# Side-chain swaps in a minibinder against ketol-acid reductoisomerase

A protein surface that mixes nonpolar side chains, charged groups and exposed backbone poses a chemical problem: a binder has to cover the greasy parts while compensating any polar group it takes away from water. Here that surface belongs to the N-terminal Rossmann domain of ketol-acid reductoisomerase (NADP(+)), or KARI, from Listeria monocytogenes serovar 1/2a.

Target sequence: TKVYYEDAVKNNALEGKTVAVIGYGSQGHAHSQNLRDNGNNVIIGIREGKSAESARNDGFDVYSVSEAADKADVIMILLPDETQGETYENEIKPNLKAGNSLVFAHGFNIHFDVINPPSDVDVFLVAPKGPGHLVRRTFVEGGAVPSLFAIYQDATGNARDTALSYAKGIGATRAGVIET

The starting design is a helical minibinder of 73 residues: DDTEAVFYYLRLADEYGRAGNIEAIYRAARKERNFRDLEDFLRYLRRIFRRFFRRNIGDDDDFEDWFREVFGL

Modelled complex:
Amino acid sequence: TKVYYEDAVKNNALEGKTVAVIGYGSQGHAHSQNLRDNGNNVIIGIREGKSAESARNDGFDVYSVSEAADKADVIMILLPDETQGETYENEIKPNLKAGNSLVFAHGFNIHFDVINPPSDVDVFLVAPKGPGHLVRRTFVEGGAVPSLFAIYQDATGNARDTALSYAKGIGATRAGVIET
Amino acid sequence: DDTEAVFYYLRLADEYGRAGNIEAIYRAARKERNFRDLEDFLRYLRRIFRRFFRRNIGDDDDFEDWFREVFGL
């Protein structure tokens, strides 16, 4: 099994792009902060409430899910699997543009056809294997939890580079990332 | 050496459901290696994952929480 480390990413495919993290729970908190600490442009897409205020207090620009999807090149969905389908159909899908990346941390909704993306976007998984607080804390300490990635759809020819750059952005290539 | 085994079982945990269906992982593991029972398998998993954790991730105090999250225990 090939394990990808830091040297697997030669150029950051996220350079000049906006990453929208949809949701600000434990994984959303970790992804957003790790990506920003690595110099990426990150916005939060979320409904108003305690989590939106938490994201603002952490210094992020916070938008509705629809507006974040419209602004972003890379859209990571960190909502519970059960709510992803409705949010995708109502808020994300209308705003997807050719060449965008639609990203998941768990493959359920793709594998079971709950979410059926348009053919002109990249679709991939980046899945840290650990709780969000550990994903964040290990990153701050210079390490990471190991992670998986998978390419579900490569419309641009660059999905693999974007997936590995995202994984590096959250720190995962420090501990190893495998393709599943 | 532990790295290959660790990533193999991480892949199985992902394949058999969110945070793992440990019984299914155990059944798959038995096709590859002899384990006396599930407890023997879990002792083996804890051993290899703990070594990996100490080398790559962090403080041993966090190991059990991490391990249980990975395998849904």
């Amino acid at each position: 099994t090939k394990v990808y480390y830091e040297d697997a990413v030669k150029n950051n495919a996220l350079e000049g792009k906006t990453v929208a993290v949809i949701g600000y729970g434990s994984q959303g908190h970790a992804h957003s902060q790790n990506l920003r600490d690595n110099g990426n442009n990150v916005i939060i897409g979320i409904r108003e409430g305690k989590s939106a205020e938490s994201a603002r207090n952490d210094g992020f620009d916070v938008y509705s899910v629809s507006e974040a999807a419209d602004k972003a090149d890379v859209i990571m969905i960190l909502l519970p699997d059960e709510t992803q389908g409705e949010t995708y159909e109502n808020e994300i899908k209308p705003n997807l543009k050719a060449g965008n990346s639609l990203v998941f941390a768990h493959g359920f909704n793709i594998h079971f056809d709950v979410i059926n993306p348009p053919s002109d976007v990249d679709v991939f998984l980046v899945a840290p294997k650990g709780p969000g607080h550990l994903v964040r804390r290990t990153f701050v300490e210079g390490g990471a939890v190991p992670s998986l990635f998978a390419i579900y759809q490569d419309a641009t020819g660059n999905a693999r580079d974007t997936a590995l750059s995202y994984a590096k952005g959250i720190g995962a290539t420090r501990a190893g990332v495998i393709e599943t | 050496d532990d790295t290959e085994a660790v990533f193999y079982y991480l892949r199985l945990a992902d394949e058999y459901g969110r945070a793992g269906n440990i019984e299914a992982i155990y059944r798959a593991a038995r096709k590859e290696r002899n384990f006396r029972d599930l407890e023997d398998f879990l002792r083996y998993l804890r051993r290899i994952f703990r070594r990996f954790f100490r080398r790559n991730i962090g403080d041993d105090d966090d190991f059990e929480d991490w391990f249980r999250e990975v395998f849904g225990l």

All structures and binding effects described here are computed predictions, not measurements. Each candidate is made from the working design, meaning the best one so far, and is compared with it.

## Candidate 1: R18→W/N56→F

Binder R18, in a loop, forms a salt bridge with target D81 and rests against H106. Binder N56, in helix 3, grazes target A144. Relative to the working design, these swaps give a predicted equivalent binder.

W18 lies against target H106 and G107, and F56 against A175, while binder I57 trades target P146 for T138. New packing may offset the lost salt bridge, or neither may matter much. The swaps are not kept.

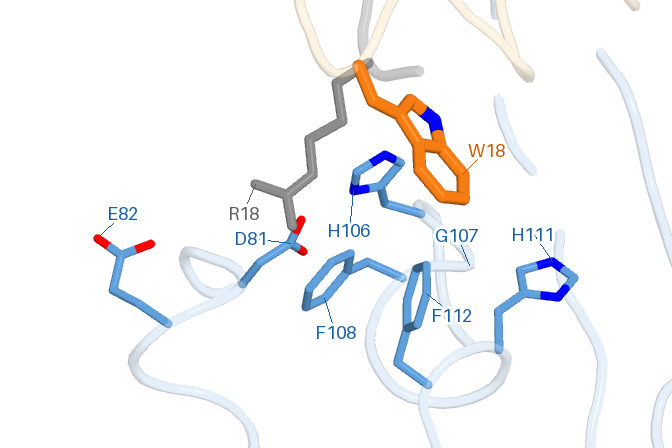
R18→W near target D81, H106 and G107, with the old side chain gray, the new one orange and target residues blue. Throughout, dashed lines are the polar contacts of just the one model drawn; the discussion ignores those that don't recur across predictions.

## Candidate 2: L10→Q/I57→W

Binder L10, in helix 1, sits against target K129 and P146, and binder I57, in helix 3, against V145 and P146. The binder with both swaps is predicted to underperform the working design by a wide margin.

No reliable bound arrangement emerges. Glutamine may bring a polar amide into a nonpolar contact, and tryptophan may be too bulky, but their effects cannot be separated. Both are dropped.

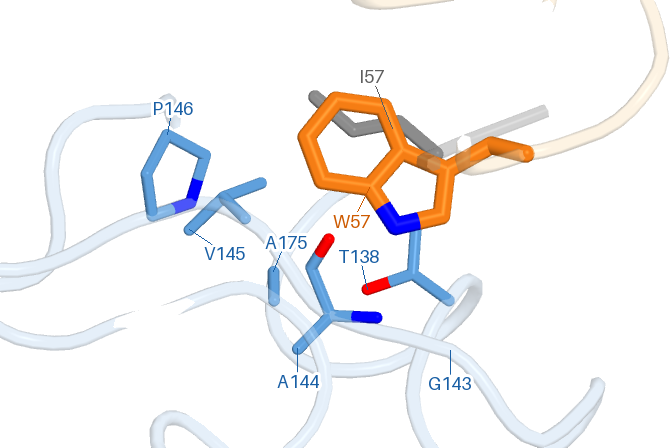
I57→W, laid onto the earlier design's pose, near target T138, V145 and P146.

## Candidate 3: R11→Q/R18→Q

Binder R11, in helix 1, hydrogen-bonds to the backbone of target E179, while binder R18 contacts target D81 and H106. Introducing both glutamines keeps the predicted affinity about the same.

Q11 leans on target I178, and Q18 finds no lasting partner. Neither arginine seems essential, perhaps because water competes well for exposed polar groups. The working design stays as it is.

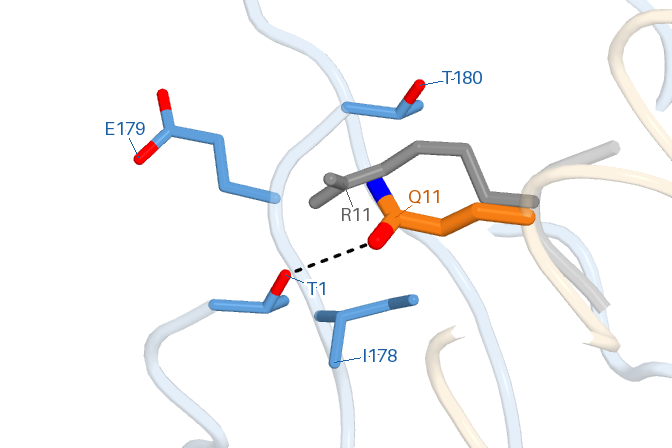
R11→Q beside target I178, E179 and T180.

## Candidate 4: D14→L/E69→Q

Binder D14, in helix 1, makes a salt bridge with target K129 and touches L148. Binder E69, in helix 4, rests on target P131. Predicted affinity after these swaps is reduced.

The binder cannot be placed with confidence, so its new contacts are unknown. Losing the charge partner of target K129 is a plausible cause, though both swaps remove a negative charge. Neither is kept.

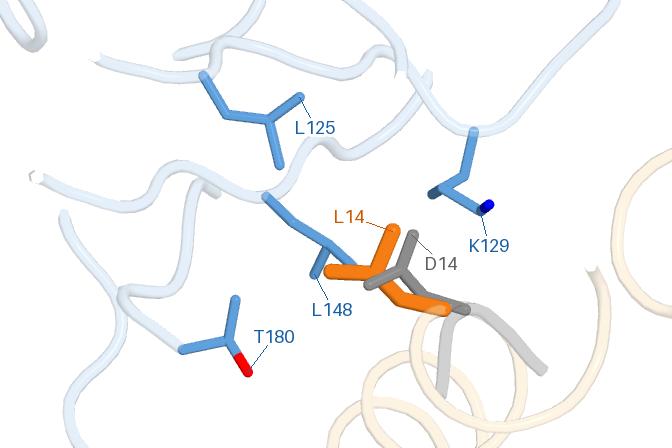
D14→L near target K129, L148 and T180.

## Candidate 5: R11→Q

This swap alone replaces the binder arginine that bonds to the backbone of target E179. The variant is predicted to bind about as tightly as the working design.

Q11 again settles against target I178, supporting the inference that the hydrogen bond is replaceable. The starting sequence remains the working design.

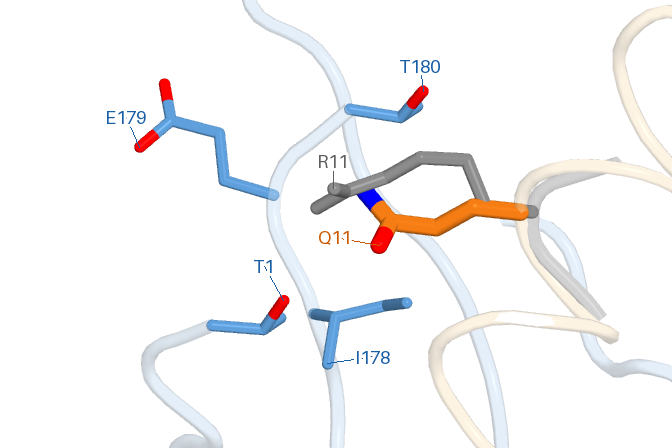
R11→Q with target T1, I178 and E179.

## Candidate 6: D59→P/E69→W

Binder D59, in a loop, has no persistent contact with the target, and binder E69 touches target P131. Relative to the working design, the pair makes a better binder in the prediction.

W69 spreads across target K129, G130 and P131, P59 brushes E141, and binder I57 gains target A144. A flat ring plausibly suits this stretch, where glycine leaves the backbone accessible, while proline may stiffen the binder's loop. Either could supply the gain, and both are carried forward.

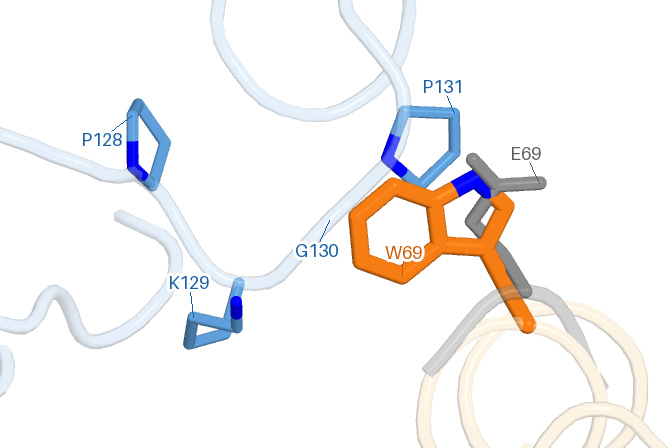
E69→W beside target K129, G130 and P131.

## Candidate 7: D62→E

Binder D62, in a loop, touches target L134 and forms a salt bridge with R137. The binder with the longer acid is predicted to match the working design.

E62 keeps the salt bridge but leaves target L134, and binder I57 loses target A144. Either acid apparently reaches the flexible arginine. D62 stays.

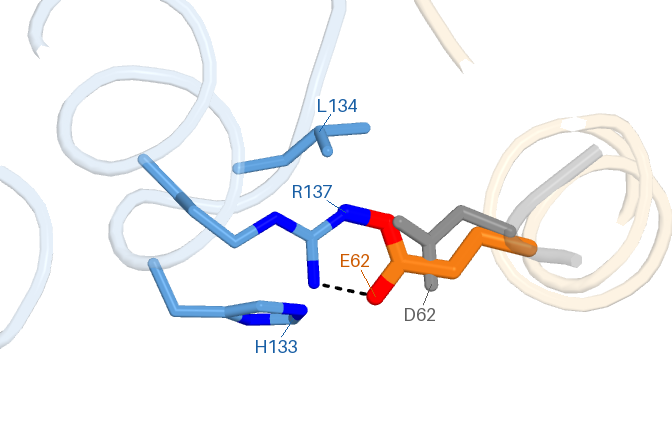
D62→E near target H133, L134 and R137.

## Candidate 8: F7→L

Binder F7, in helix 1, nestles among target V3, P146, G176 and I178. Introducing leucine lowers the predicted affinity.

L7 retains only target I178. Binder R11 picks up target T180, and binder I57 loses target A144. Leucine is hydrophobic too, but seems too small to span the patch that the ring covers. F7 is retained.

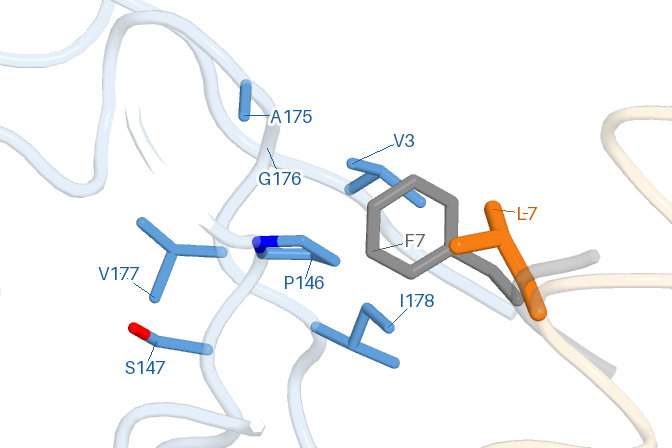
F7→L among target V3, P146, G176 and I178.

## Candidate 9: E4→V/W66→E

Binder E4, in helix 1, only skims target T1. Binder W66, in helix 4, hydrogen-bonds to the backbone of target K129 and lies against L134 and P146. Computed affinity after these swaps is sharply reduced.

V4 makes no lasting contact, E66 holds only target L134, and binder I57 loses target A144. Glutamate offers neither tryptophan's broad face nor its hydrogen-bond donor, making it the likelier cause, although it is not tested alone. Both swaps are discarded.

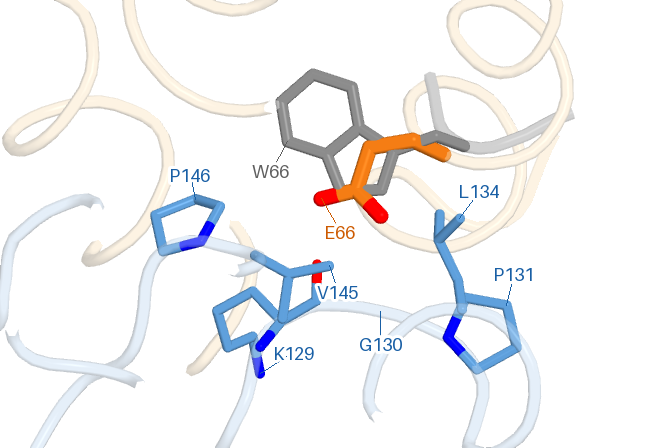
W66→E near target K129, L134 and P146.

## Candidate 10: N56→F/W66→V

In the working design, binder N56 rests on target A175, while binder W66 spans target K129, L134 and P146. This variant is predicted to bind far less tightly.

F56 still meets target A175, but V66 makes only glancing contacts and the binder shifts. Binder F7 and L10 both leave target P146, and F7 also trades G176 for T1. Binder F53 and V70 now reach target P146 and K129, respectively. Since N56→F belongs to a neutral pair in candidate 1, suspicion falls again on losing the tryptophan. Neither swap is kept.

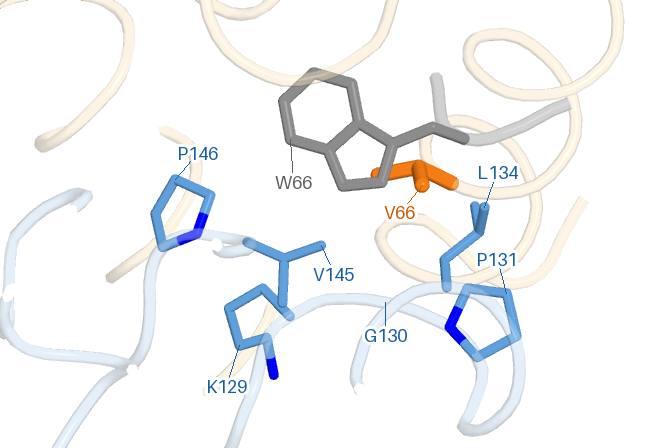
W66→V near target K129, G130, P131 and L134.

## Candidate 11: D62→E/W69→Y

Binder D62 contacts target L134 and R137, and binder W69 covers target K129 through P131. The swaps give a binder modelled as equivalent to the working design.

Y69 covers the same stretch and hydrogen-bonds to the backbone of target G130. E62 keeps the aspartate's partners and adds a hydrogen bond to target H133, while binder I57 gains target L134. Tyrosine seems an adequate substitute, but extra hydrogen bonds need not help when they replace bonds to water. The working design is unchanged.

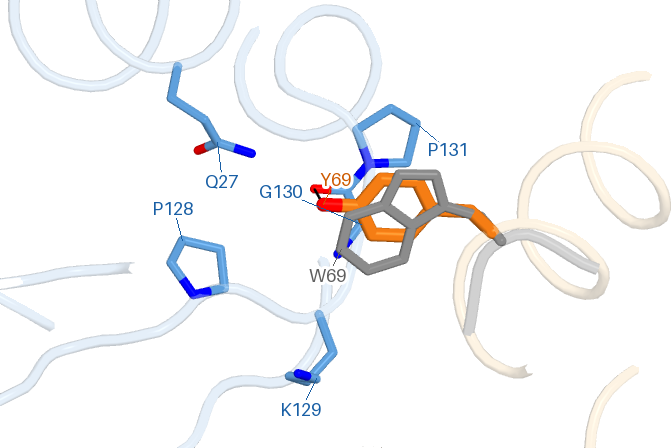
W69→Y beside target K129, G130 and P131.

## Candidate 12: V70→G

Binder V70, in helix 4, makes only faint contact with target K129. The binder with glycine here is predicted to underperform the working design.

G70 has no stable contact, but so small a loss hardly explains the result. Glycine may loosen the binder's structure next to W69. V70 stays.

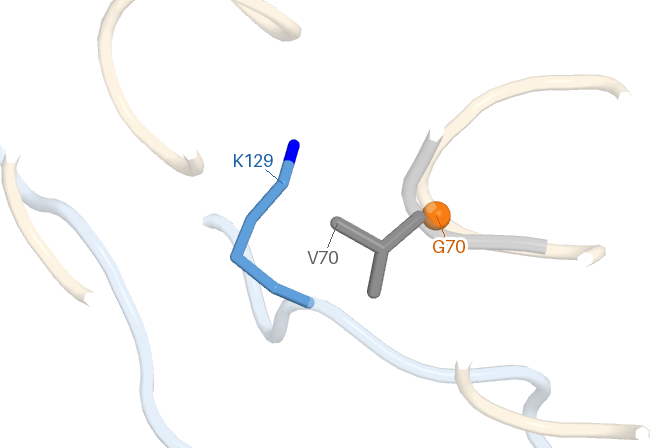
V70→G near target K129.

## Candidate 13: D14→M

Binder D14 pairs with target K129 and touches L148. Introducing methionine lowers the expected affinity.

M14 lies against target L148 and T180, but the salt bridge is gone. Nonpolar packing apparently cannot replace the charge pairing, which also fits candidate 4. D14 is retained.

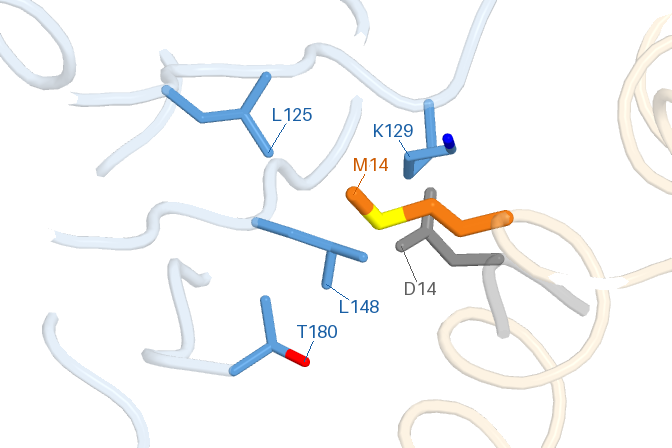
D14→M near target K129, L148 and T180.

## Candidate 14: E4→A/F53→Y

Binder E4 grazes target T1, and binder F53, in helix 3, grazes target L134. Predicted affinity after these swaps is improved.

A4 has no regular partner, Y53 still only brushes target L134, and binder D62 loses its contact with that leucine. The contacts do not explain the gain. Alanine's preference for helices might contribute, but neither swap is isolated. Both enter the working design.

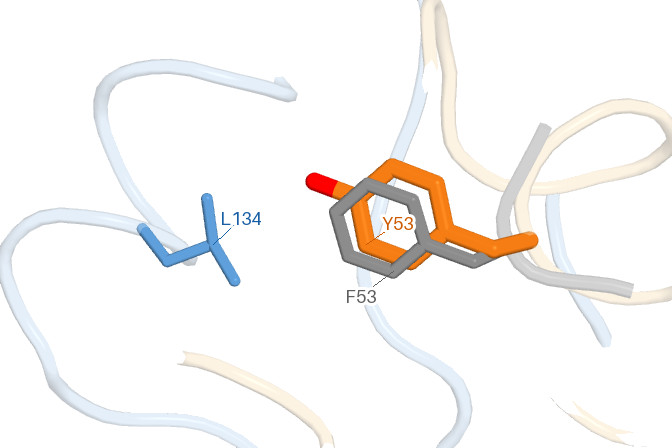
F53→Y near target L134.

## Candidate 15: I57→M

Binder I57 now sits against target A144, V145 and P146. The methionine variant is predicted to bind more tightly than the working design.

M57 contacts target T138 and V145, and the backbone of binder N56 gains a hydrogen bond with the backbone of target A144. An unbranched, flexible side chain may let the main chains approach more favorably. The swap is carried forward.

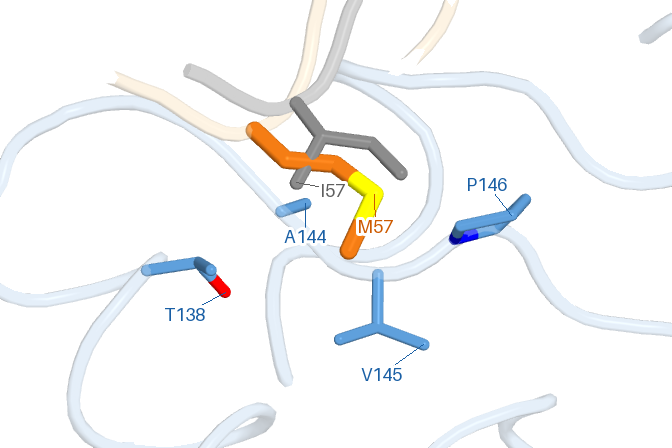
I57→M among target T138, A144, V145 and P146.

## Candidate 16: D14→S/M57→I

Binder D14 lies against target K129 and L148, forming its salt bridge with the lysine, and binder M57 touches target T138 and V145. Relative to the working design, these swaps make a far poorer binder in the prediction.

S14 offers target K129 only a hydrogen bond. I57 resumes its former contacts, and binder N56 loses its backbone bond to target A144. Undoing the previous gain probably explains part of the drop, and its size suggests that losing the charge adds to it. Neither swap is kept.

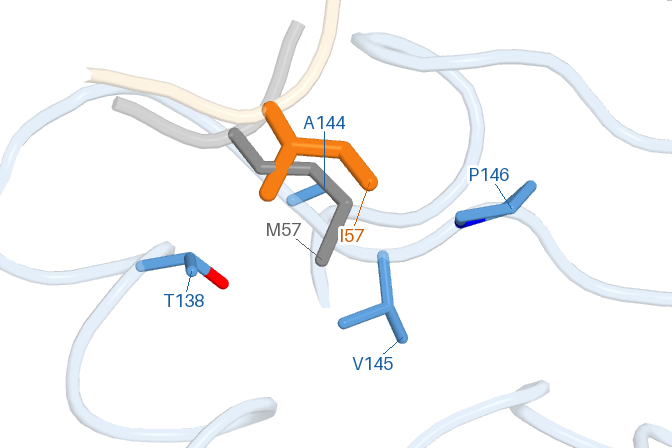
M57→I near target T138, A144, V145 and P146.

## The final design

The best design overall is candidate 15, which carries E4→A/F53→Y/I57→M/D59→P/E69→W. It is predicted to bind far better than the start, and its interface is modelled with confidence.

Final sequence: DDTAAVFYYLRLADEYGRAGNIEAIYRAARKERNFRDLEDFLRYLRRIFRRFYRRNMGPDDDFEDWFRWVFGL

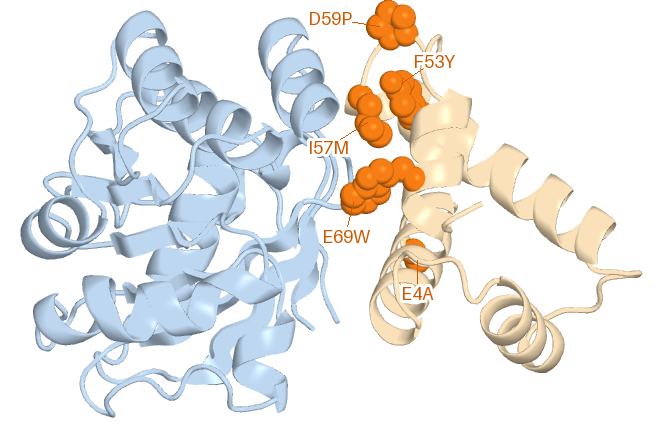
The whole final complex, with the target pale blue, the binder pale orange and side chains that differ from the start as orange spheres.

## What this target wants from a binder

The predictions favor a nonpolar cluster around target P146, supplied by binder F7, L10, F52 and W66. Position 7 prefers phenylalanine to leucine, and position 66 appears to need tryptophan's broad ring and backbone hydrogen bond. The case for L10 and F52 rests mainly on their contacts. Nearby, binder position 57 favors methionine over isoleucine.

Around this cluster, the predictions favor aspartate at binder position 14, facing target K129, and accept either acid at 62, facing target R137. Tryptophan or tyrosine at binder position 69 covers target K129 through P131. The gains from D59→P/E69→W and E4→A/F53→Y belong to those pairs as a whole, and binder R11 and R18 look replaceable.

The changes to avoid, by these predictions, are shrinking the binder's aromatics at 7 and 66, removing the charge at 14, placing glycine at 70, and combining glutamine at 10 with tryptophan at 57.